Designing a nanobody against HypA

The target is the hydrogenase maturation factor HypA from an Archaeoglobi archaeon: MHEYSVAYQIYETLKNVISEREDVKRVRKVSLEIGELTMINPEQLEFCFRAIISDDELMSSAELEIEMKKAEVECGRCGRIDEPIMGIFICPKCGGTLKISGGRDLIIKSVDLEVES

The starting binder is this nanobody, numbered sequentially along its chain: QVQLVESGGGLVQAGASLRLSCAASGSGIIFRGSVMGWYRQAPGKQRELVAAINLVDDSTNYADSVKGRFTISRDRAKNMVYLQMNSLKPEDTAVYYCNFRVDFLGRRFESWGQGTQVTVSS

Backbone model:
């Protein structure tokens, strides 16, 4: 139920932020960026999120857009590594330790709202 | 709401080093544009920015008075932000506050820690 817990956290986070505005008619779209190293399955996350938001008057029709973000991987000796990361943090060329940046975050990039005039 | 807890303050002599830590509580979900940073307030002065780090791209910003001596960094796994303070001067004496800030959906969301005292004796 990892994706369900994450989906619920996204929902609560959005509710808290949206509740600070009194003019929101509905949420049209939520755009996420999900790092590959979070190990979150985007299809499972979307399924869970849709189930959670189904009872919310503001969010029930919201589109969820997910972009998966790769980590940037560098070996101190070999330079940038373009191969996919499969949970092994040892350089495939020399066996050295990899320096990894990015790819670990779940980011709410934007929320598209319909507001009352 | 993000809750912030500072630690690492104390009394040190000029030229010494200290590392301040700020633990952030919350879901770990980041809004684009989220920034954490350190501010300080010396007696009789207004609170001023010391250092800030963008939580999305790790870009940093420093006050001129601390460039080259202070370094802001973070540990994503522990949800921690650090301020490494080297070559401390008596002028660095202040209460140091951790800050979280994001402008999102036309609103500013901001949290402050309670502050930690740093005293630099000559």
């Amino acid at each position: 139920m990892h994706e369900y817990s994450v989906a619920y956290q996204i929902y609560e986070t959005l509710k808290n932020v949206i509740s600070e505005r009194e003019d929101v008619k509905r949420v049209r779209k939520v755009s996420l960026e999900i790092g590959e190293l979070t190990m979150i399955n985007p299809e499972q996350l979307e399924f869970c999120f849709r189930a959670i938001i189904s009872d919310d008057e503001l969010m029930s029709s919201a589109e969820l857009e997910i972009e998966m973000k790769k980590a940037e991987v560098e070996c101190g000796r070999c330079g940038r590594i373009d191969e996919p990361i499969m949970g092994i943090f040892i350089c495939p060329k020399c066996g050295g330790t990899l320096k990894i940046s990015g790819g670990r975050d779940l980011i709410i990039k934007s929320v598209d709202l319909e507001v009352e005039s | 709401q993000v809750q912030l807890v500072e630690s690492g303050g104390g009394l040190v002599q000029a030229g010494a080093s200290l590392r301040l830590s700020c633990a952030a509580s919350g879901s770990g979900i980041i809004f684009r544009g989220s920034v954490m940073g350190w501010y300080r307030q010396a007696p009789g002065k207004q609170r001023e920015l010391v250092a800030a780090i963008n939580l999305v791209d790790d870009s940093t910003n420093y006050a001129d008075s601390v460039k080259g001596r202070f370094t802001i960094s973070r540990d994503r796994a522990k949800n921690m932000v650090y301020l490494q303070m080297n070559s401390l001067k008596p002028e660095d004496t202040a209460v140091y506050y951790c800050n979280f800030r994001v402008d999102f959906l036309g609103r500013r969301f901001e949290s402050w820690g309670q502050g930690t005292q740093v005293t630099v004796s000559s």

All structures and outcomes here are computed predictions, and none has been tested by experiment.

Q: In the first trial, would valine in place of the binder's Ile29, glycine in place of Arg107 and tyrosine in place of Phe109 be a gain or a loss for predicted binding?

A: A large loss. In the starting design, Ile29 rests against the target's Gln9, Ile10, Leu106 and Ile108, while Arg107 and Phe109 together cover its Val17, Glu20 and Arg21. The variant cannot be placed reliably, so no single mutation can be blamed. The starting design remains the template, the best design so far, on which the next trial builds.

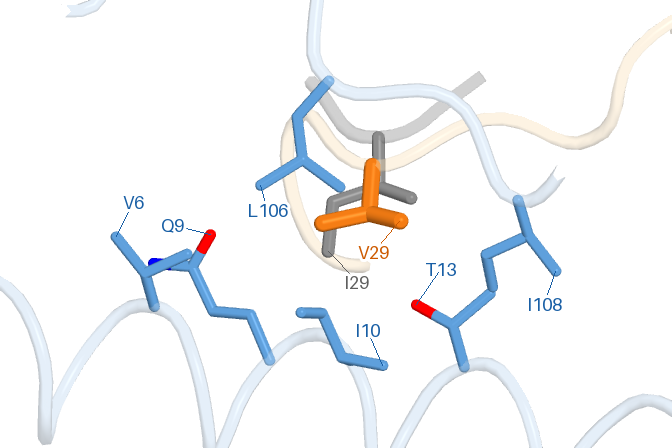
Valine in place of Ile29 near the target's Gln9, Ile10, Leu106 and Ile108, with the old side chain gray, the new one orange and target residues blue. The close-ups each come from a single predicted structure, whose polar contacts are dashed; the text counts only contacts that most of the models share.

Q: Up, down or flat: how does valine in place of the binder's Arg107 affect predicted binding?

A: Up. This CDR3 arginine touches the target's Arg21 and hydrogen-bonds to the backbone of its Glu20. Valine gives up the bond but touches both residues and adds the target's Val17. It probably helps by bringing a nonpolar group to Val17 and removing a positive charge beside Arg21. Val107 joins the template.

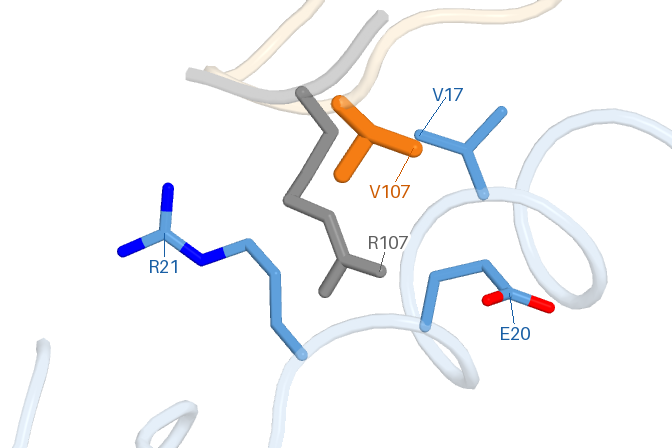
Valine in place of Arg107, with the target's Val17, Glu20 and Arg21.

Q: Do valine in place of the binder's Ile30, isoleucine in place of Val56 and methionine in place of Leu105 disrupt the modelled association?

A: Yes, severely, and the template stands. Its Ile30 pairs backbone to backbone with the target's Leu106 and Ile108, Val56 touches the target's Ile107, and Leu105 lies against the target's Val17, Val111 and Leu113. All three replacements are hydrophobic, yet no dependable complex emerges, which suggests that shape matters at one or more of these sites.

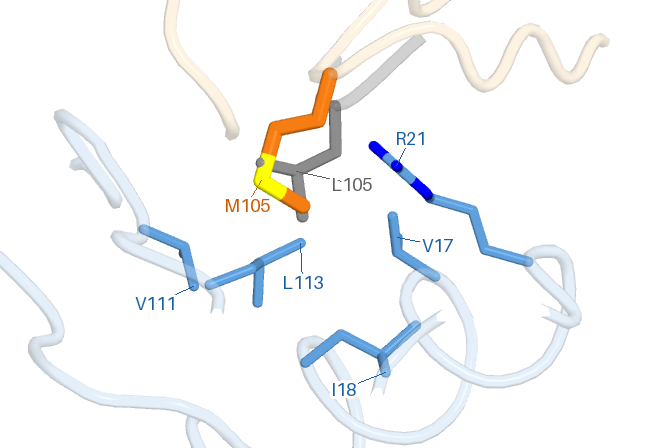
Methionine in place of Leu105, with the target's Val17, Arg21, Val111 and Leu113.

Q: Would tyrosine in place of the binder's Phe109, alone, be a predicted gain or loss?

A: A loss, so Phe109 stays. Both rings touch Val17 on the target's helix, and tyrosine adds a hydrogen bond to the backbone of the neighbouring Asn16. In this template, that bond may not repay the cost of taking a hydroxyl out of water.

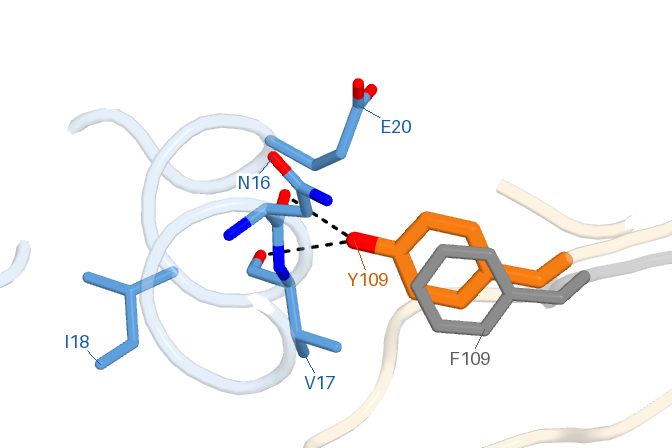
Tyrosine in place of Phe109, with the target's Asn16, Val17 and Glu20.

Q: Does expected binding go up, go down or stay flat with phenylalanine in place of the binder's Ile29?

A: Down, and the template is unchanged. The ring keeps this CDR1 position's contacts with the target's Gln9, Ile10, Leu106 and Ile108 and also reaches its Thr13. These contacts do not explain the drop.

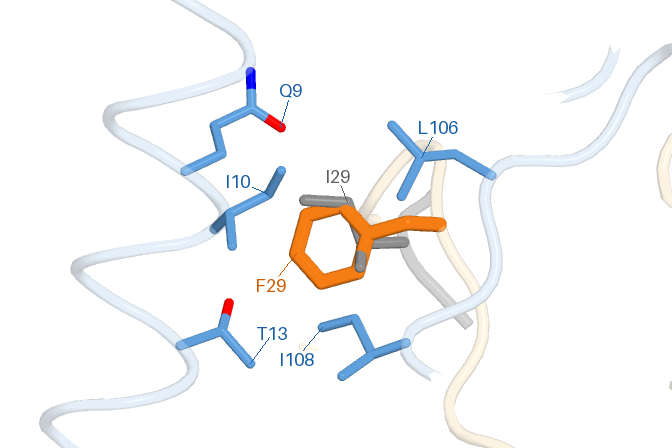
Phenylalanine in place of Ile29, with the target's Gln9, Ile10, Thr13, Leu106 and Ile108.

Q: Is the predicted association disrupted by phenylalanine in place of the binder's Leu55, asparagine in place of Phe104 and methionine in place of Leu105?

A: Yes, badly, and none is kept. Leu55 only grazes the target's Asp105, but Phe104 lies along the target's strand from Ile108 to Val111, next to the binder's Leu105. A small polar asparagine would plausibly cover that surface poorly, though the variant has no trustworthy placement to show it.

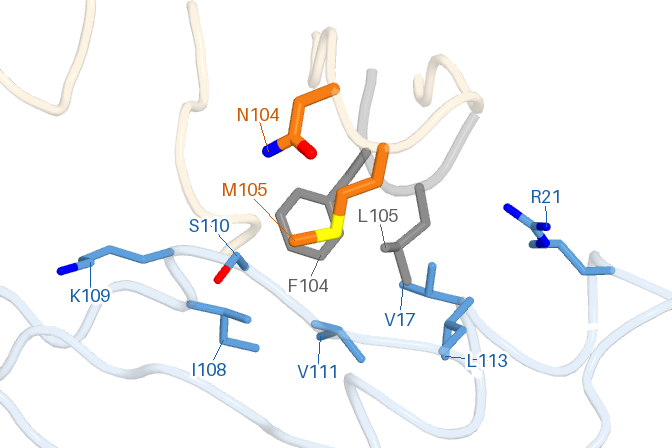
Asparagine in place of Phe104 and methionine in place of Leu105, laid onto the template's pose near the target's Val17, Ile108, Val111 and Leu113.

Q: Would arginine in place of the binder's Ser27, asparagine in place of Ile30 and tryptophan in place of Phe31 be a gain or a loss for computed binding?

A: A large loss, so the template holds. Ser27 brushes the target's helix, Ile30 pairs with its strand, and Phe31 meets its Thr13, Val17 and Ile108. The variant finds no convincing position. Asparagine's weaker preference for strands or tryptophan's bulk could be responsible.

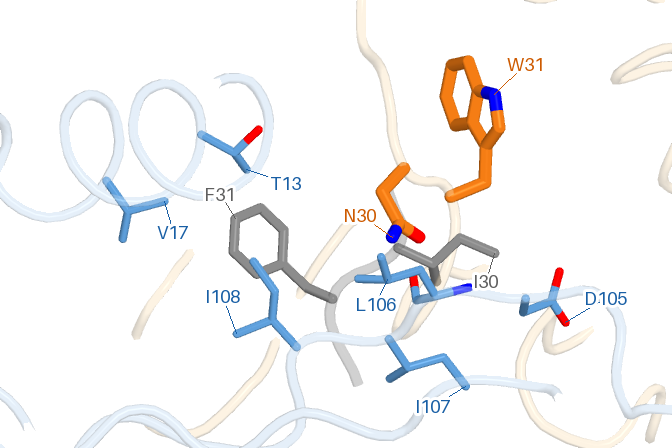
Asparagine in place of Ile30 and tryptophan in place of Phe31, laid onto the template's pose by the target's Thr13, Val17 and Asp105 to Ile108.

Q: Up, down or flat: what does lysine in place of the binder's Arg32 do to predicted binding?

A: Up, and Lys32 enters the template. Both residues make a backbone hydrogen bond with the target's Ile108 and lean on its Lys109. Charge and contacts are the same, leaving the improvement unexplained.

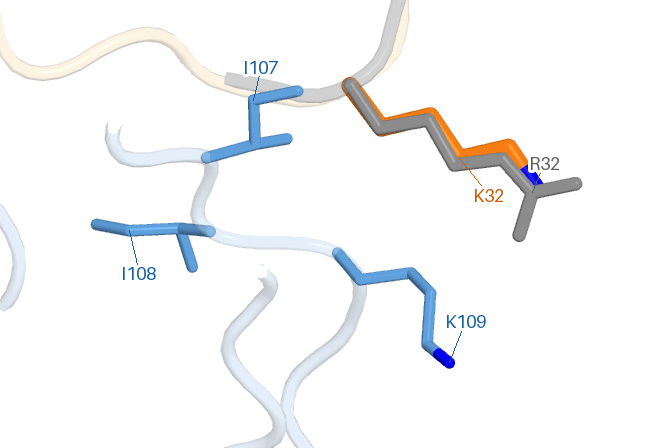
Lysine in place of Arg32, with the target's Ile107, Ile108 and Lys109.

Q: Do phenylalanine in place of the binder's Ile29, isoleucine in place of Phe31 and glycine in place of Asp57 disrupt the modelled association?

A: No, association is predicted to improve, and all three are carried forward. Phe29 again adds the target's Thr13, while Ile31 leaves the target's Val17 and only skims its Thr13 and Ile108. Position 57 in CDR2 makes no lasting contact either way.

Elsewhere, the binder's Phe104 gains the target's Leu14 and Val17 and leaves its Lys109, and the binder's Gly28 gains a backbone hydrogen bond to the target's Gln9. The target's Asp105 loses a salt bridge with the binder's Arg74 and packing with its Arg76. Since Phe29 alone was a loss, shrinking residue 31 may make room for the rings at 29 and 104, but this trial isolates no mutation.

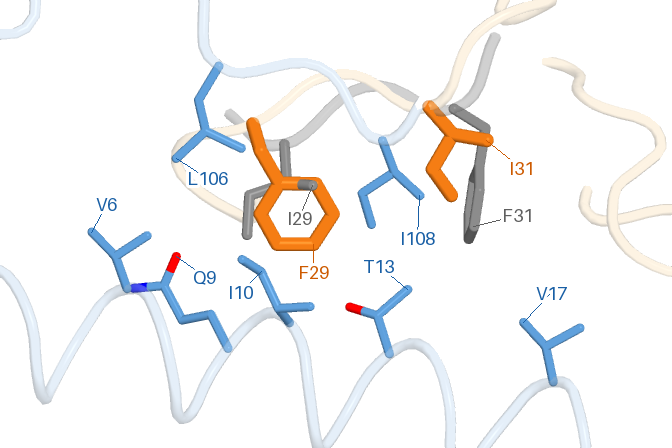
Phenylalanine in place of Ile29 and isoleucine in place of Phe31, with the target's Ile10, Thr13, Val17 and Ile108.

Q: Would tryptophan in place of the binder's Val56 be a predicted gain or loss?

A: A large loss, so Val56 stays. Either side chain at this CDR2 position touches just the target's Ile107. The contacts show no clear cause, though the double ring may be too bulky beside the paired strands.

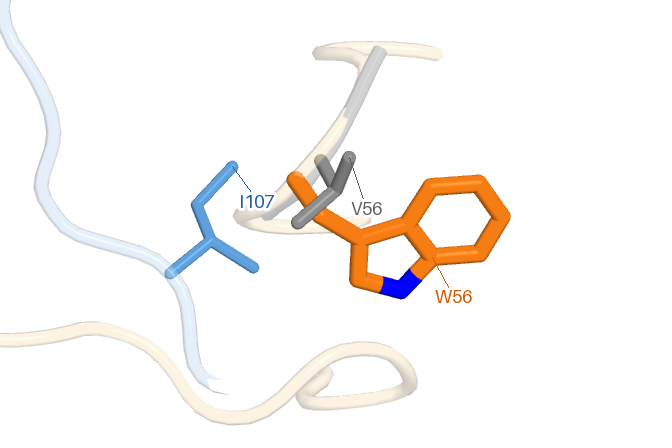
Tryptophan in place of Val56, with the target's Ile107.

Q: Is expected binding up, down or flat with histidine in place of the binder's Ser27?

A: Flat. Serine sits against the target's Gln9, whereas histidine hydrogen-bonds to Thr13, one turn along the same helix. One contact seems to substitute for the other, and the template keeps Ser27.

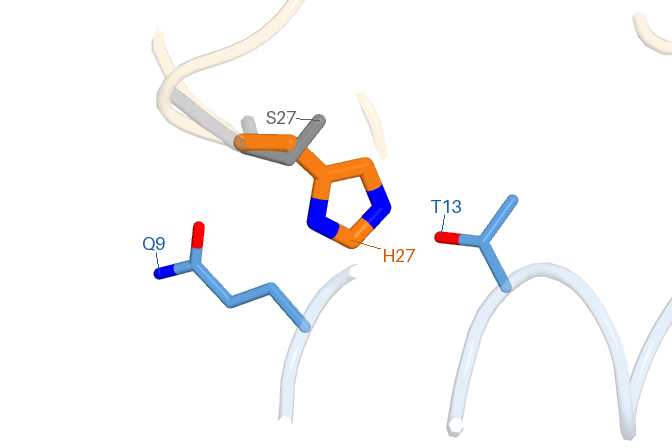
Histidine in place of Ser27, with the target's Gln9 and Thr13.

Q: Do proline in place of the binder's Ile30, phenylalanine in place of Val56 and tyrosine in place of Phe104 disrupt the predicted association?

A: Yes, severely, and all are dropped. With no reliable complex, each is a suspect. Proline lacks the backbone hydrogen used in strand pairing, phenylalanine adds bulk at the target's Ile107, and tyrosine brings a hydroxyl toward its nonpolar Leu14, Val17, Ile108 and Val111.

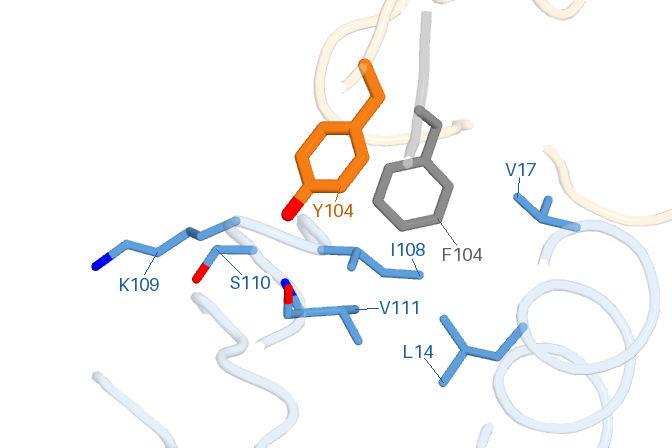
Tyrosine in place of Phe104, laid onto the template's pose among the target's Leu14, Val17, Ile108 and Val111.

Q: Would proline in place of the binder's Gly28 be a gain or a loss for modelled binding?

A: Neither one. Glycine's backbone hydrogen bond to the target's Gln9 gives way to packing against its Val6 and Gln9. The exchange appears about even, and the template stays as it is.

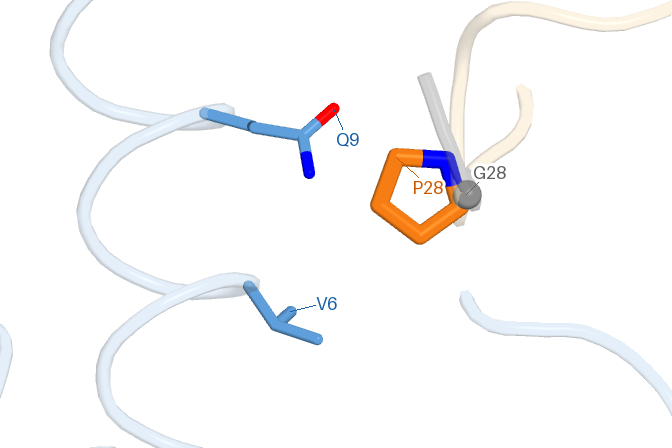
Proline in place of Gly28, with the target's Val6 and Gln9.

Q: Up, down or flat: how do leucine in place of the binder's Gly26, proline in place of Gly28 and tyrosine in place of Phe109 affect predicted binding?

A: Up, and all three join the template. Pro28 again meets the target's Val6 and Gln9, and position 26 has no stable contact before or after. Phe109 has by now lost steady contact, and Tyr109 restores it at the target's Val17. Replacing two glycines may also stiffen CDR1. Proline alone was neutral and tyrosine hurt an earlier template, so a mutation's value seems to depend on its surroundings.

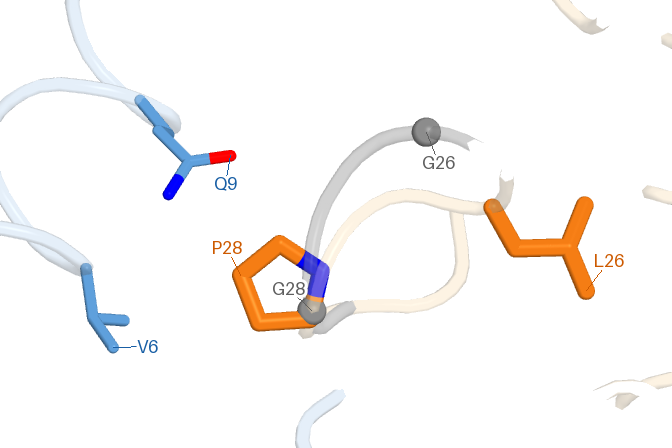
Proline in place of Gly28 and leucine in place of Gly26, with the target's Val6 and Gln9.

Q: Does tyrosine in place of the binder's Leu105 disrupt the computed association?

A: Yes, greatly, so Leu105 stays. Tyrosine keeps the backbone hydrogen bond to the target's Arg21 and the contact with its Val111, but trades its Val17 and Leu113 for Ser110. Other contacts shift too: the binder's Phe104 loses the target's Leu14, for example, and Pro28 loses the target's Val6. The long, flat ring probably fits leucine's site poorly and displaces the binder.

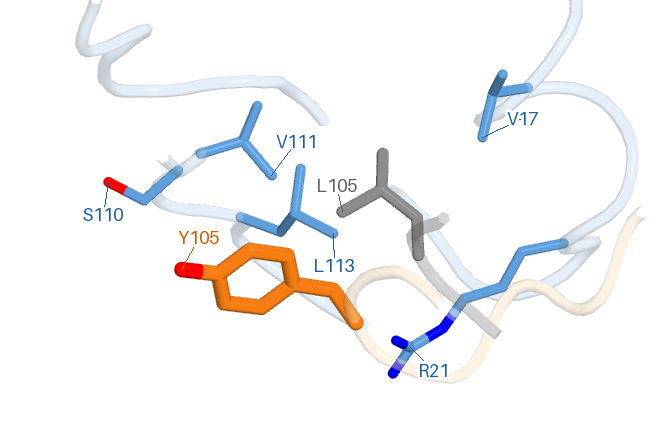
Tyrosine in place of Leu105, with the target's Val17, Arg21, Ser110, Val111 and Leu113.

Q: Would lysine in place of the binder's Phe29, leucine in place of Phe104 and proline in place of Val107 be a predicted gain or loss?

A: A large loss, and none is adopted. Both phenylalanines bridge the target's helix and strand, and Val107 touches its Val17 and Glu20. The variant's position is uncertain. A charge near the target's Ile10, Leu106 and Ile108 is likely costly, though the CDR3 mutations may also contribute.

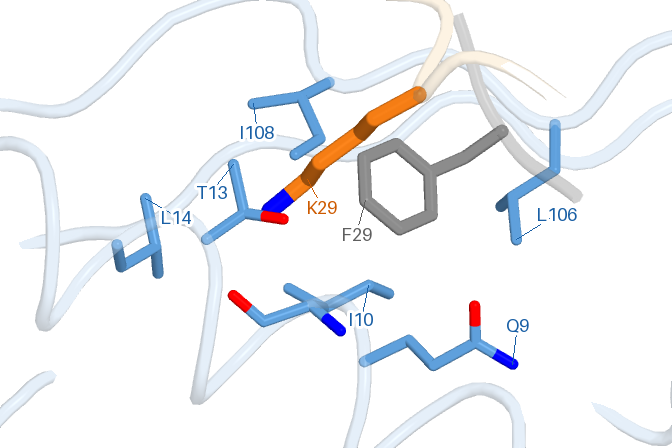
Lysine in place of Phe29, laid onto the template's pose near the target's Ile10, Thr13, Leu106 and Ile108.

Q: Is modelled binding up, down or flat with tyrosine in place of the binder's Ile30, valine in place of Ile31 and phenylalanine in place of Leu105?

A: Far down, leaving the template as it is. Ile31 makes only light contact, but Ile30 pairs with the target's strand and Leu105 sits among its Val17, Val111 and Leu113. No credible complex is predicted. A ring at 105 may again fit poorly, but its effect cannot be separated from the others.

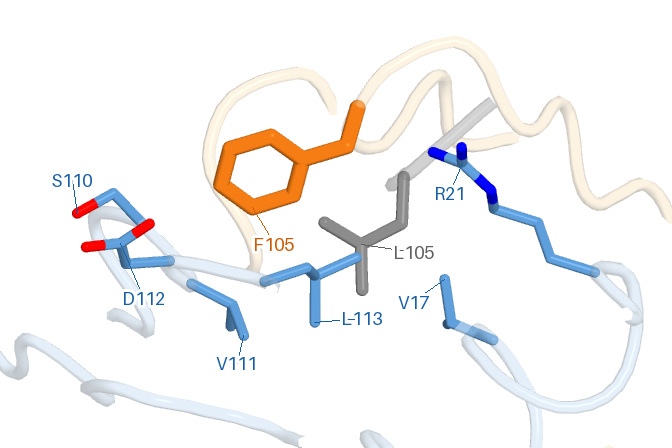
Phenylalanine in place of Leu105, with the target's Val17, Arg21, Val111 and Leu113.

The best design carries Leu26, Pro28, Phe29, Ile31, Lys32, Gly57, Val107 and Tyr109. It has a confidently modelled interface and is predicted to bind far better than the start: QVQLVESGGGLVQAGASLRLSCAASLSPFIIKGSVMGWYRQAPGKQRELVAAINLVGDSTNYADSVKGRFTISRDRAKNMVYLQMNSLKPEDTAVYYCNFRVDFLGVRYESWGQGTQVTVSS

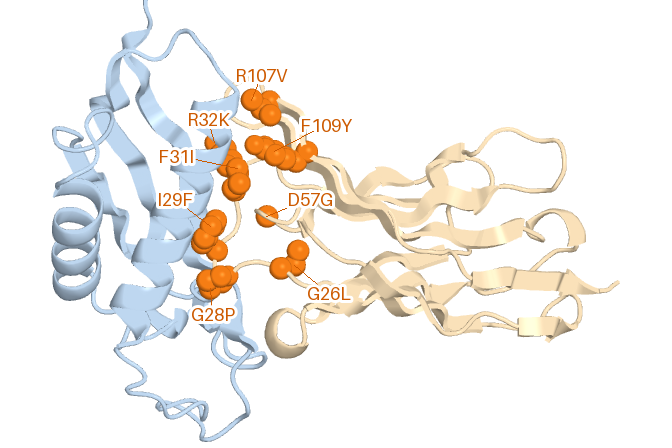
The final complex, with the target pale blue, the binder pale orange and side chains that differ from the start as orange spheres.

The predictions favor a binder that pairs with the target's strand and covers the nonpolar surface between that strand and the helix. In CDR1, Ile30 and Lys32 supply backbone hydrogen bonds to the strand at Leu106 and Ile108. Position 29 suits a hydrophobic side chain, with phenylalanine favored only in a combination that includes the smaller Ile31. Nearby, a compact Val56 meets the target's Ile107, and the framework's Arg76 forms a salt bridge with the target's Asp105.

In CDR3, they favor Phe104 against the target's Leu14, Val17, Ile108 and Val111, Leu105 against its Val17, Val111 and Leu113, and valine over arginine at 107, with Tyr109 also reaching the target's Val17. The clearest things to avoid are tryptophan at binder position 56 and tyrosine at 105. Polar or charged residues at 29, 30 and 104 and proline at 30 also look unfavorable, although each was tried only alongside other mutations.